Scientist: The target is integration host factor subunit alpha from Sphingomonadaceae: MARDGKTLTRAQIAKAISRNTPITVVQAYAFADAILEHMACALERGENVKISRFGTFVQREKGRRLARNPNTGEKAVVTARRVVTFNPSDFLRQRVAGPID

The starting binder is a nanobody, numbered sequentially along its chain: QVQLVESGGGLVQAGDSLRLSCAASGRSFSIIIMAWFRQAPGKEREFVAAINWRRGSTYYADSVRGRFTISKDNAKNTVNLRMNSLKSEDTAIYYCAAIAAFYDSSGNVVIDGFYWGQGTQVTVSS

A model of the two together, with the target as the first chain:
């Protein structure tokens, strides 16, 4: 059976929570929003965010490097910036690596 | 870990008011959401009210909107529920709940679950 290629959204997560718990979609969205906001604030402070049995959002600095101006050939410094990567837990990796139907 | 301790339950008459409190304690934690749920005899646990700790936004079940007010005290890590115009159908065990984050030994912010208090009984007589 073909799978729908849609991206799971915050709203869809909230609907799923509401179907399986005694809270409404509005309340579920509020909880999800609060969690995501807390995670964003932690990452802004330079802290990693770990969700047990799921994974860790890890910050890395993308280092300074030289890049060539395509018009003149001159090299210029590209400043360092922070990027966020997601490292899946072993538990999640095993689940994703399971059979595809 | 976070421990939640409720207080303020009791027996009141319909039309009365009552104030519940819940204090959160523990090591190296921050609160994301605090909430109240309740469970009447023979019924499933249901949502009552919640507060977003950072933003202060509040949320209420339809059955209590306009009668109940949730509020927080940041200094004491305490959430309160002021219950006005109580009805017999408000009779239940009221549970405090929280979503919280912790710092692990590596300094990661860990979000690991939903915490529950032991509950406090509210009985509203006709």
């Amino acid at each position: 059976m073909a799978r729908d290629g849609k991206t799971l959204t915050r709203a869809q997560i909230a609907k799923a929570i509401s179907r399986n718990t005694p809270i409404t979609v509005v309340q579920a969205y509020a909880f999800a929003d609060a969690i995501l906001e807390h995670m964003a604030c932690a990452l802004e402070r330079g802290e990693n965010v770990k969700i047990s049995r799921f994974g860790t959002f890890v910050q890395r600095e993308k280092g300074r490097r030289l890049a060539r101006n395509p018009n003149t050939g001159e090299k210029a410094v590209v400043t360092a910036r922070r990027v966020v990567t997601f490292n899946p837990s072993d538990f999640l990796r095993q689940r994703v690596a399971g059979p595809i139907d | 870990q976070v421990q939640l301790v409720e207080s303020g339950g009791g027996l009141v008459q319909a039309g009365d008011s009552l104030r519940l409190s819940c204090a959160a304690s523990g090591r190296s934690f921050s609160i994301i959401i605090m909430a109240w749920f309740r469970q009447a005899p023979g019924k499933e646990r249901e949502f009552v009210a919640a507060i977003n700790w950072r933003r202060g936004s509040t949320y209420y079940a339809d059955s209590v909107r306009g009668r109940f007010t949730i509020s927080k005290d940041n200094a004491k890590n305490t959430v309160n529920l002021r219950m006005n115009s109580l009805k017999s159908e408000d009779t239940a065990i009221y549970y405090c709940a929280a979503i919280a984050a912790f710092y692990d030994s590596s300094g990661n912010v860990v979000i690991d679950g939903f915490y529950w208090g032991q509950g406090t009984q509210v009985t509203v007589s006709s």

Where do they meet?

Colleague: CDR1 and CDR2 cover a helical stretch of the target around Phe31, Ile35 and His38, while CDR3 also pairs backbones with target Asn48 and Lys50. All structures and outcomes here are computed, not measured. Each variant is compared with the reference, the best design so far.

Scientist: Does Ile33 to Val in CDR1, with Ile99 to Arg in CDR3, outperform the starting design?

Colleague: No, it is predicted to underperform badly, with no reliable pose. Both isoleucines touch target Phe31, so shrinking one and charging the other may disrupt a hydrophobic patch.

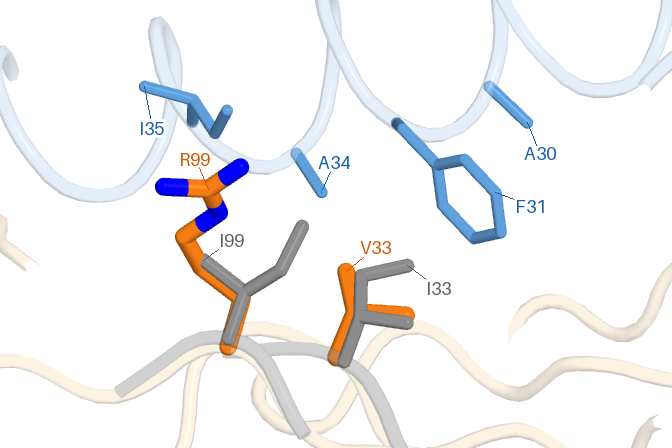
Ile33 to Val and Ile99 to Arg near target Phe31, Ala34 and Ile35, with old side chains gray, new ones orange and target residues blue. In every panel, a dashed line is a polar contact in that particular model; a bond that most other predictions lack is treated as absent in the text.

Scientist: Is Ile32 to Leu in CDR1, with Tyr59 to Phe in CDR2, predicted to bind better?

Colleague: No, far worse. Leu32 keeps target Ile35 and His38 but loses Ala34, while Phe59 still touches target Ala30. Salt bridges appear elsewhere, so the contacts hardly explain the drop.

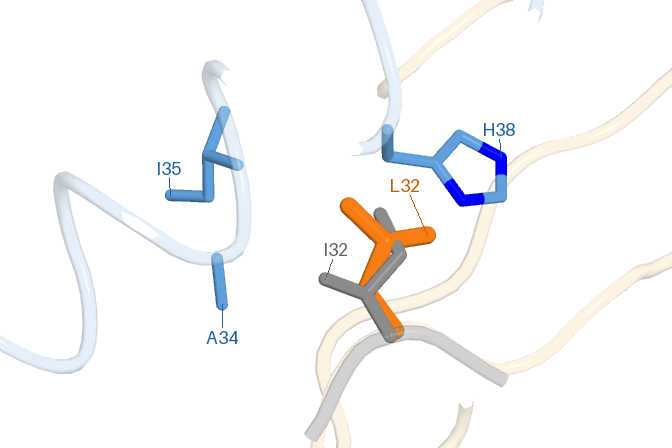
Ile32 to Leu beside target Ala34, Ile35 and His38.

Scientist: Ile99 to Phe and Asn108 to Phe, both in CDR3: stronger or weaker?

Colleague: Stronger, by prediction, and this becomes the reference. Asn108 only grazes the target, whereas Phe108 lies against its Asn48, Val49, Lys50 and Thr56, plausibly burying more surface. Phe99 keeps target Ile35 but loses Phe31. Their contributions cannot be separated.

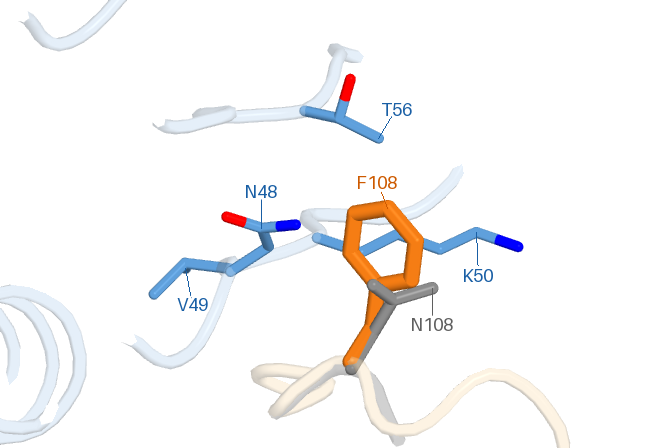
Asn108 to Phe beside target Asn48, Val49, Lys50 and Thr56.

Scientist: Could Arg54 to Thr in CDR2, with Ile111 to Met in CDR3, weaken the interaction?

Colleague: Yes, weakening is predicted. Met111 keeps isoleucine's contacts and adds target Val49, but the short Thr54 gives up arginine's packing against target Glu37 and Cys41, a possible cost.

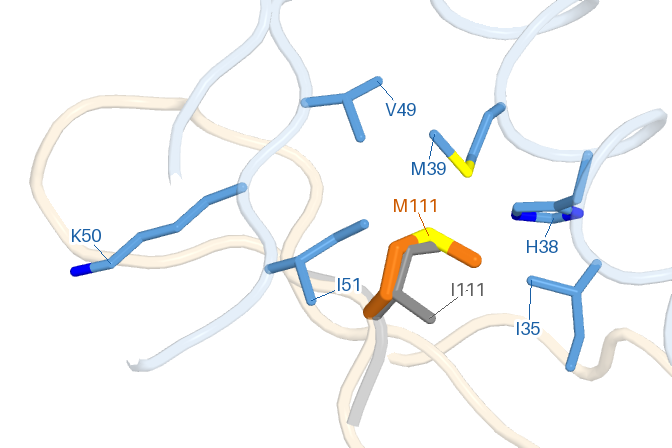
Ile111 to Met near target Met39, Val49 and Ile51.

Scientist: What would you expect from Ala50 to Met in CDR2, with Ala101 to Asn in CDR3?

Colleague: Probably no change, so the reference stays. Met50 trades target Phe31 for Gln27 and Ala30, and Asn101 turns a marginal contact with target His38 into a hydrogen bond. Binder Ser30 and Tyr103 lose their hydrogen bonds, perhaps cancelling any gain.

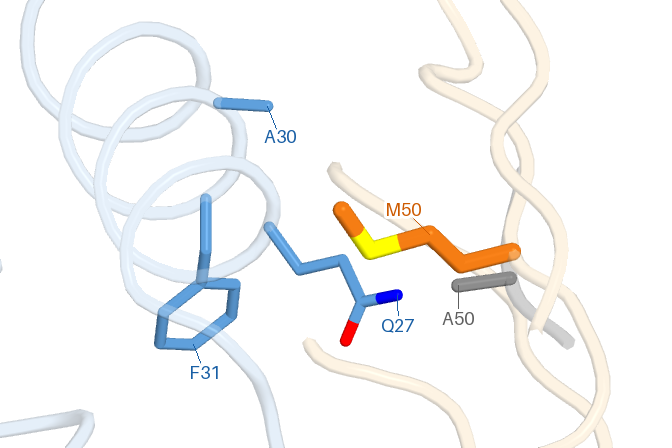
Ala50 to Met near target Gln27, Ala30 and Phe31.

Scientist: Does Ala50 to Tyr, with Val110 to Tyr in CDR3, beat the reference?

Colleague: No, it is predicted to fall far behind. Tyr50 adds hydrogen bonds to the target backbone at Gln27 and Phe31, and Tyr110 keeps target Lys50. However, binder Tyr103 loses target Glu47 and binder Phe108 loses target Val49, suggesting that the bulky rings shift CDR3.

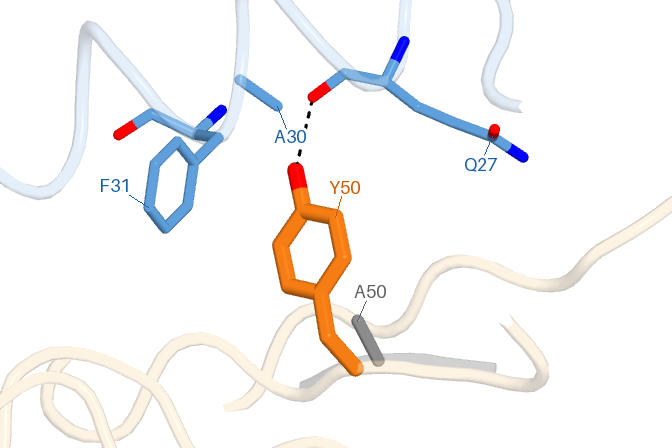
Ala50 to Tyr near target Gln27, Ala30 and Phe31.

Scientist: Is Ile32 to Phe with Val110 to Ala the better binder?

Colleague: No, it is predicted to be much worse, and its placement is uncertain. A ring may not fit where Ile32 meets the target helix, and alanine offers target Lys50 less surface than valine.

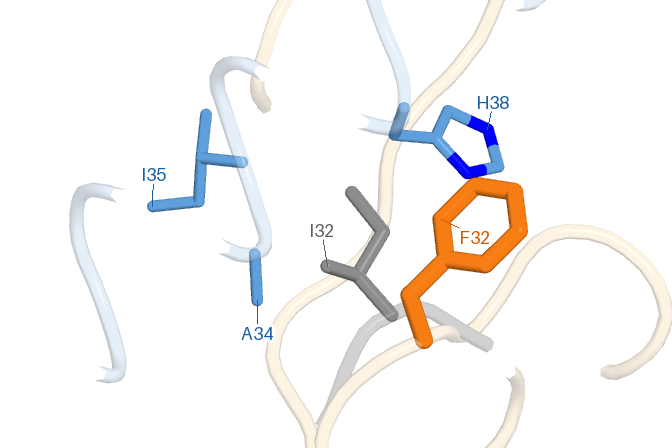
Ile32 to Phe, laid onto the earlier design's pose, beside target Ala34, Ile35 and His38.

Scientist: Tyr59 to Phe with Ile111 to Phe: stronger or weaker?

Colleague: Much weaker, as modelled. Phe59 still touches target Ala30. Phe111 keeps its backbone bond and trades target Ile51 for Ile35, His38 and Val49. These contacts leave the loss unexplained.

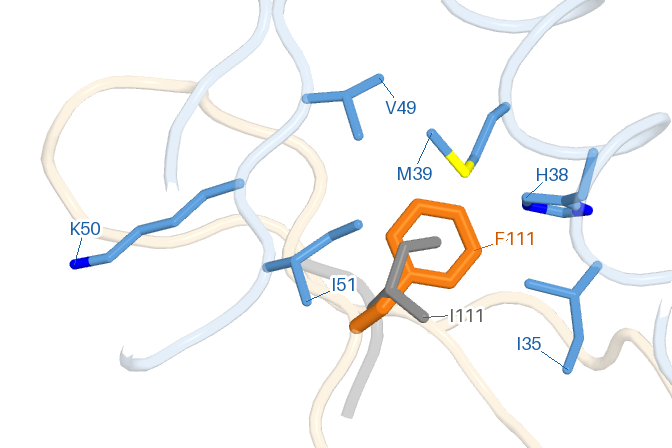
Ile111 to Phe among target Ile35, His38, Met39 and Val49.

Scientist: Could Ile32 to Leu, with Arg55 to His in CDR2, weaken binding?

Colleague: Yes, a large loss is predicted. Leu32 again misses target Ala34, and His55 exchanges a salt bridge to target Glu37 for a hydrogen bond and packing. The recurring loss suggests that isoleucine's shape matters, though leucine never appears alone.

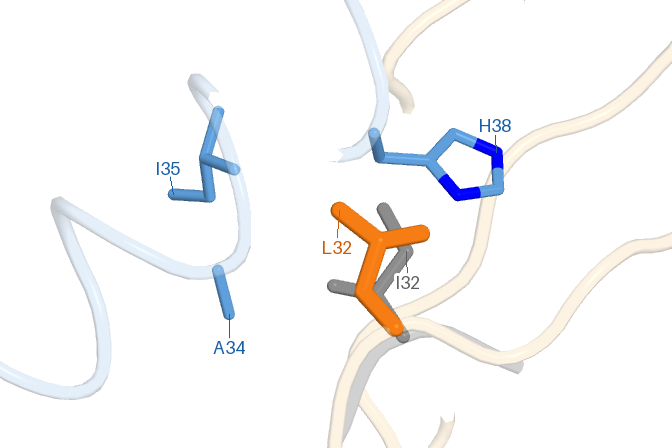
Ile32 to Leu next to target Ala34, Ile35 and His38.

Scientist: What should Val109 to Phe in CDR3, with Ile111 to Met, do?

Colleague: Probably weaken binding greatly, and no dependable pose emerges. Val109 sits against target Ala42 and Glu47, where a ring might crowd the backbone pairing. Met111 keeps a pose in its earlier variant, which casts suspicion on Phe109.

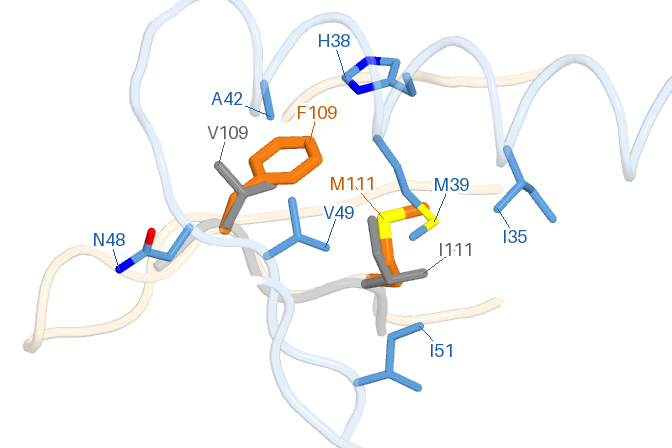
Val109 to Phe and Ile111 to Met near target Met39, Ala42 and Val49.

Scientist: Does Asn52 to Leu in CDR2, with Tyr103 to Arg in CDR3, outperform the reference?

Colleague: Yes, in the predictions, and both carry forward. Asn52 hardly reaches target Ala34, whereas Leu52 covers it and Phe31, matching their nonpolar character. Arg103 replaces tyrosine's hydrogen bond to target Glu47 with a salt bridge, despite the target's positive Arg45 nearby. Either could drive the gain.

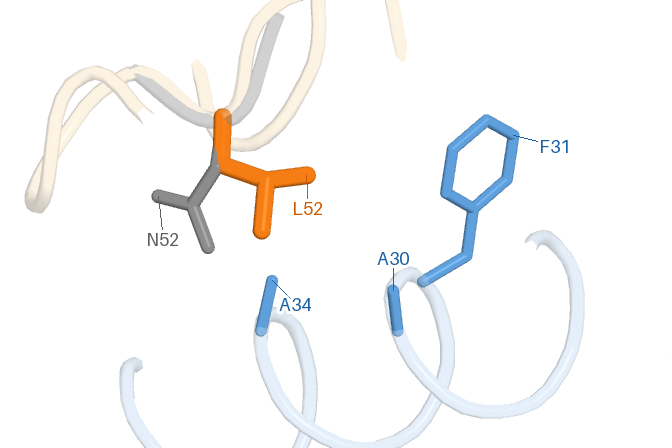
Asn52 to Leu near target Phe31 and Ala34.

Scientist: Is Tyr59 to Asp with Ile111 to Asn predicted to be better?

Colleague: No, worse. Asp59 leaves target Ala30 to hydrogen-bond with Gln27, and Asn111 bonds to the backbone of target Ile35 but loses Ile51. Small polar side chains may not repay the lost hydrophobic contact.

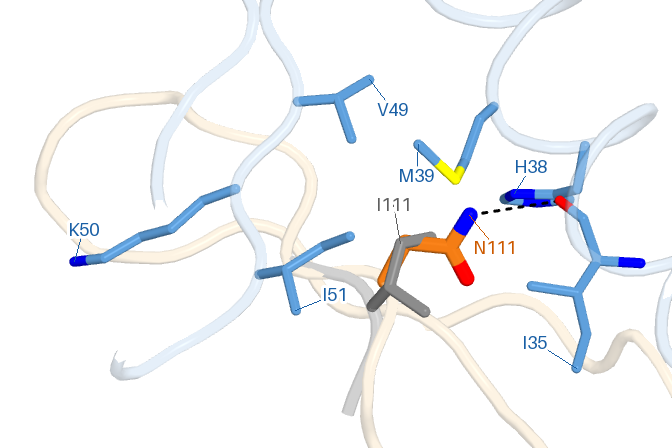
Ile111 to Asn near target Ile35, Met39 and Ile51.

Scientist: Arg55 to Asp with Val109 to Asp: stronger or weaker?

Colleague: Predicted weaker. Position 55 loses its salt bridge to target Glu37. Asp109 keeps the backbone pairing and bonds to target His38, but its negative charge near target Glu47 probably hurts.

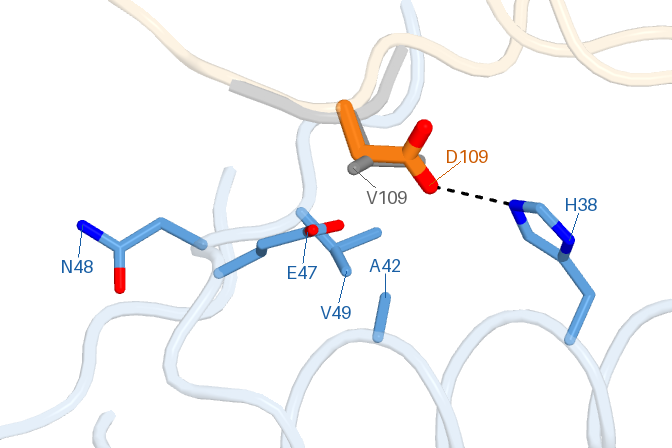
Val109 to Asp near target His38, Ala42 and Glu47.

Scientist: Could Gly107 to Thr and Val109 to Gln, both in CDR3, weaken the interaction?

Colleague: Yes, severely, according to the prediction. Thr107, like glycine, only brushes the target. Gln109 touches target Lys50 but loses valine's packing and backbone bonds, and binder Phe108 slips off much of its patch, suggesting that the pairing positions the loop.

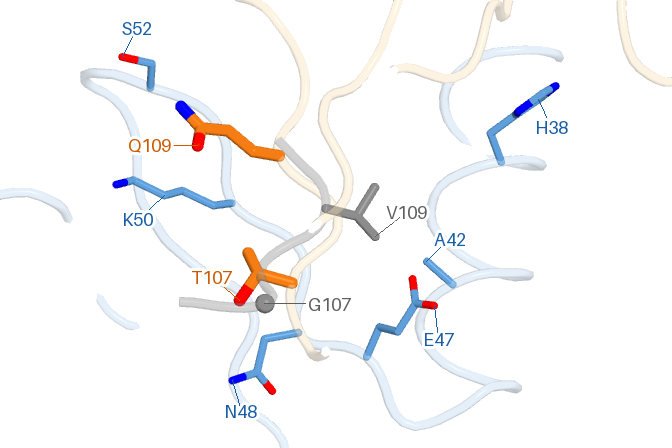
Val109 to Gln and Gly107 to Thr near target Ala42, Glu47, Asn48 and Lys50.

Scientist: What would you expect from Phe108 to Asn with Val109 to Leu?

Colleague: Probably weaker binding. Leu109 preserves the backbone pairing, trading target Glu47 for His38 and Val49. Asn108 abandons the ring's broad contact with the target strands, the likelier cost.

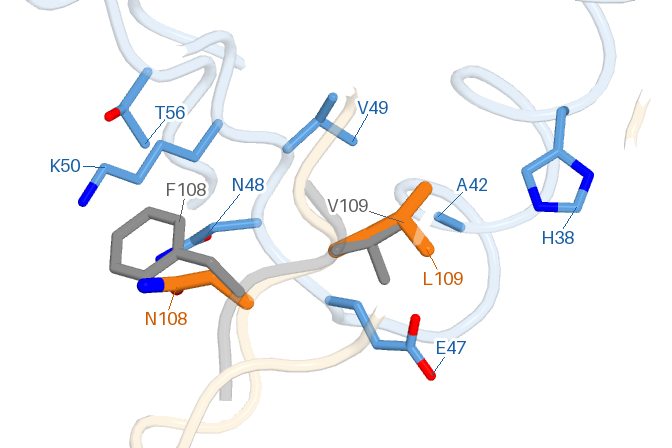
Val109 to Leu and Phe108 to Asn near target Ala42, Val49, Lys50 and Thr56.

Scientist: Does Phe108 to Ile with Ile111 to Pro surpass the reference?

Colleague: No, it is predicted to do far worse. Ile108 falls short of target Thr56 and Val58, which the ring reaches. Proline has no amide hydrogen to donate, and position 111 loses its backbone bond to target Lys50.

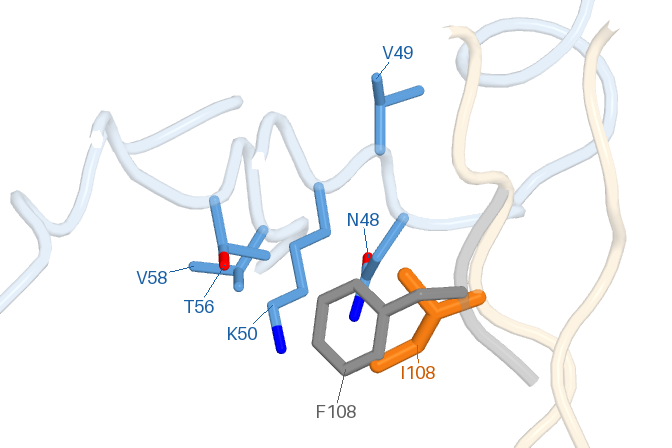
Phe108 to Ile near target Lys50, Thr56 and Val58.

Scientist: Is Ser30 to Asn in CDR1, with Arg55 to Ser, the better binder?

Colleague: No, it is predicted comparable, and the reference stays. Either residue at position 30 only skims target His38. Ser55 drops the salt bridge to target Glu37, so that bridge looks dispensable.

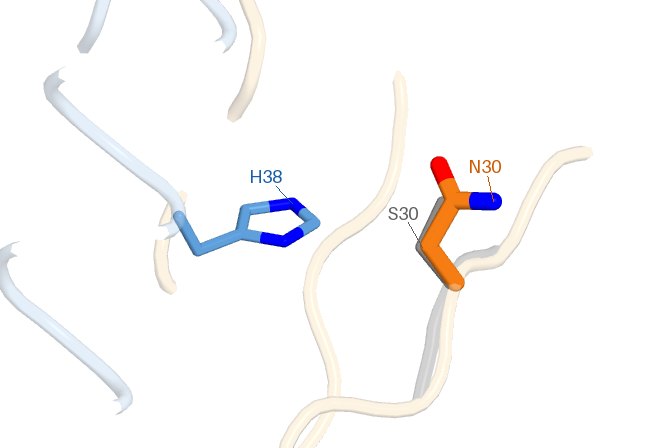
Ser30 to Asn beside target His38.

Scientist: Tyr59 to Met with Ile111 to Tyr: stronger or weaker?

Colleague: Predicted stronger, making this the reference. Met59 extends from target Ala30 to Gln27 and Phe31. Tyr111 leaves target Ile51 but packs against His38, Met39 and Val49, hydrogen-bonds to His38 and the helix backbone, and extends the backbone pairing to target Ser52. Its hydroxyl may supply what phenylalanine lacks, though Met59 could share the credit.

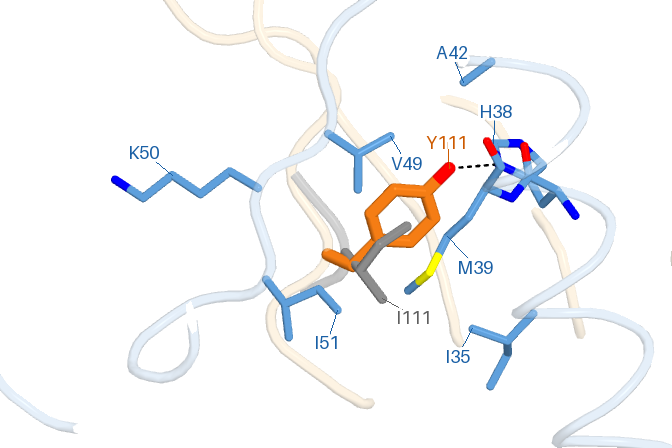
Ile111 to Tyr among target His38, Met39, Val49 and Lys50.

Scientist: Which design is best overall?

Colleague: That last variant, predicted to bind far better than the start, with a confidently modelled interface. It carries Leu52, Met59, Phe99, Arg103, Phe108 and Tyr111: QVQLVESGGGLVQAGDSLRLSCAASGRSFSIIIMAWFRQAPGKEREFVAAILWRRGSTMYADSVRGRFTISKDNAKNTVNLRMNSLKSEDTAIYYCAAFAAFRDSSGFVVYDGFYWGQGTQVTVSS

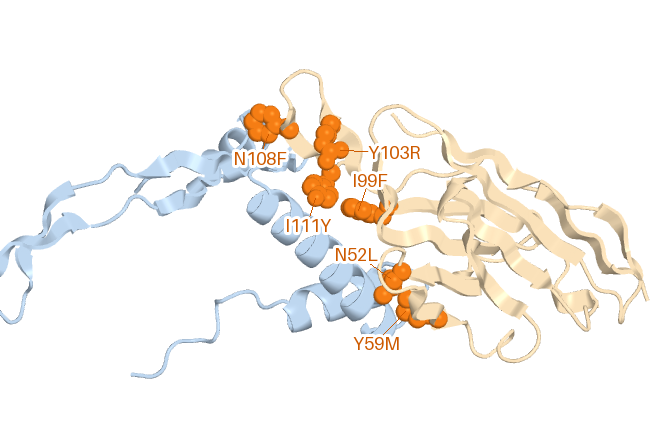
The final complex, with the target pale blue, the binder pale orange and side chains that differ from the start as orange spheres.

Scientist: So what does this target want from a binder?

Colleague: The predictions favor hydrophobic cover over target Phe31, Ala34 and Ile35, supplied by binder Ile32, Ile33, Leu52, Met59 and Phe99. They also favor intact backbone pairing from binder positions 109 and 111 to the target's Asn48 to Ser52 stretch. Around that pairing, they prefer a broad aromatic side chain at 108, compact valines at 109 and 110, and a hydrogen-bonding ring at 111, with arginine at 103 facing target Glu47.

They disfavor variants with charge at 99, bulk or polarity at 109, proline at 111, tyrosine at 50, phenylalanine at 59, or leucine or phenylalanine at 32. Since the replacements come in pairs, each single-position preference remains an inference.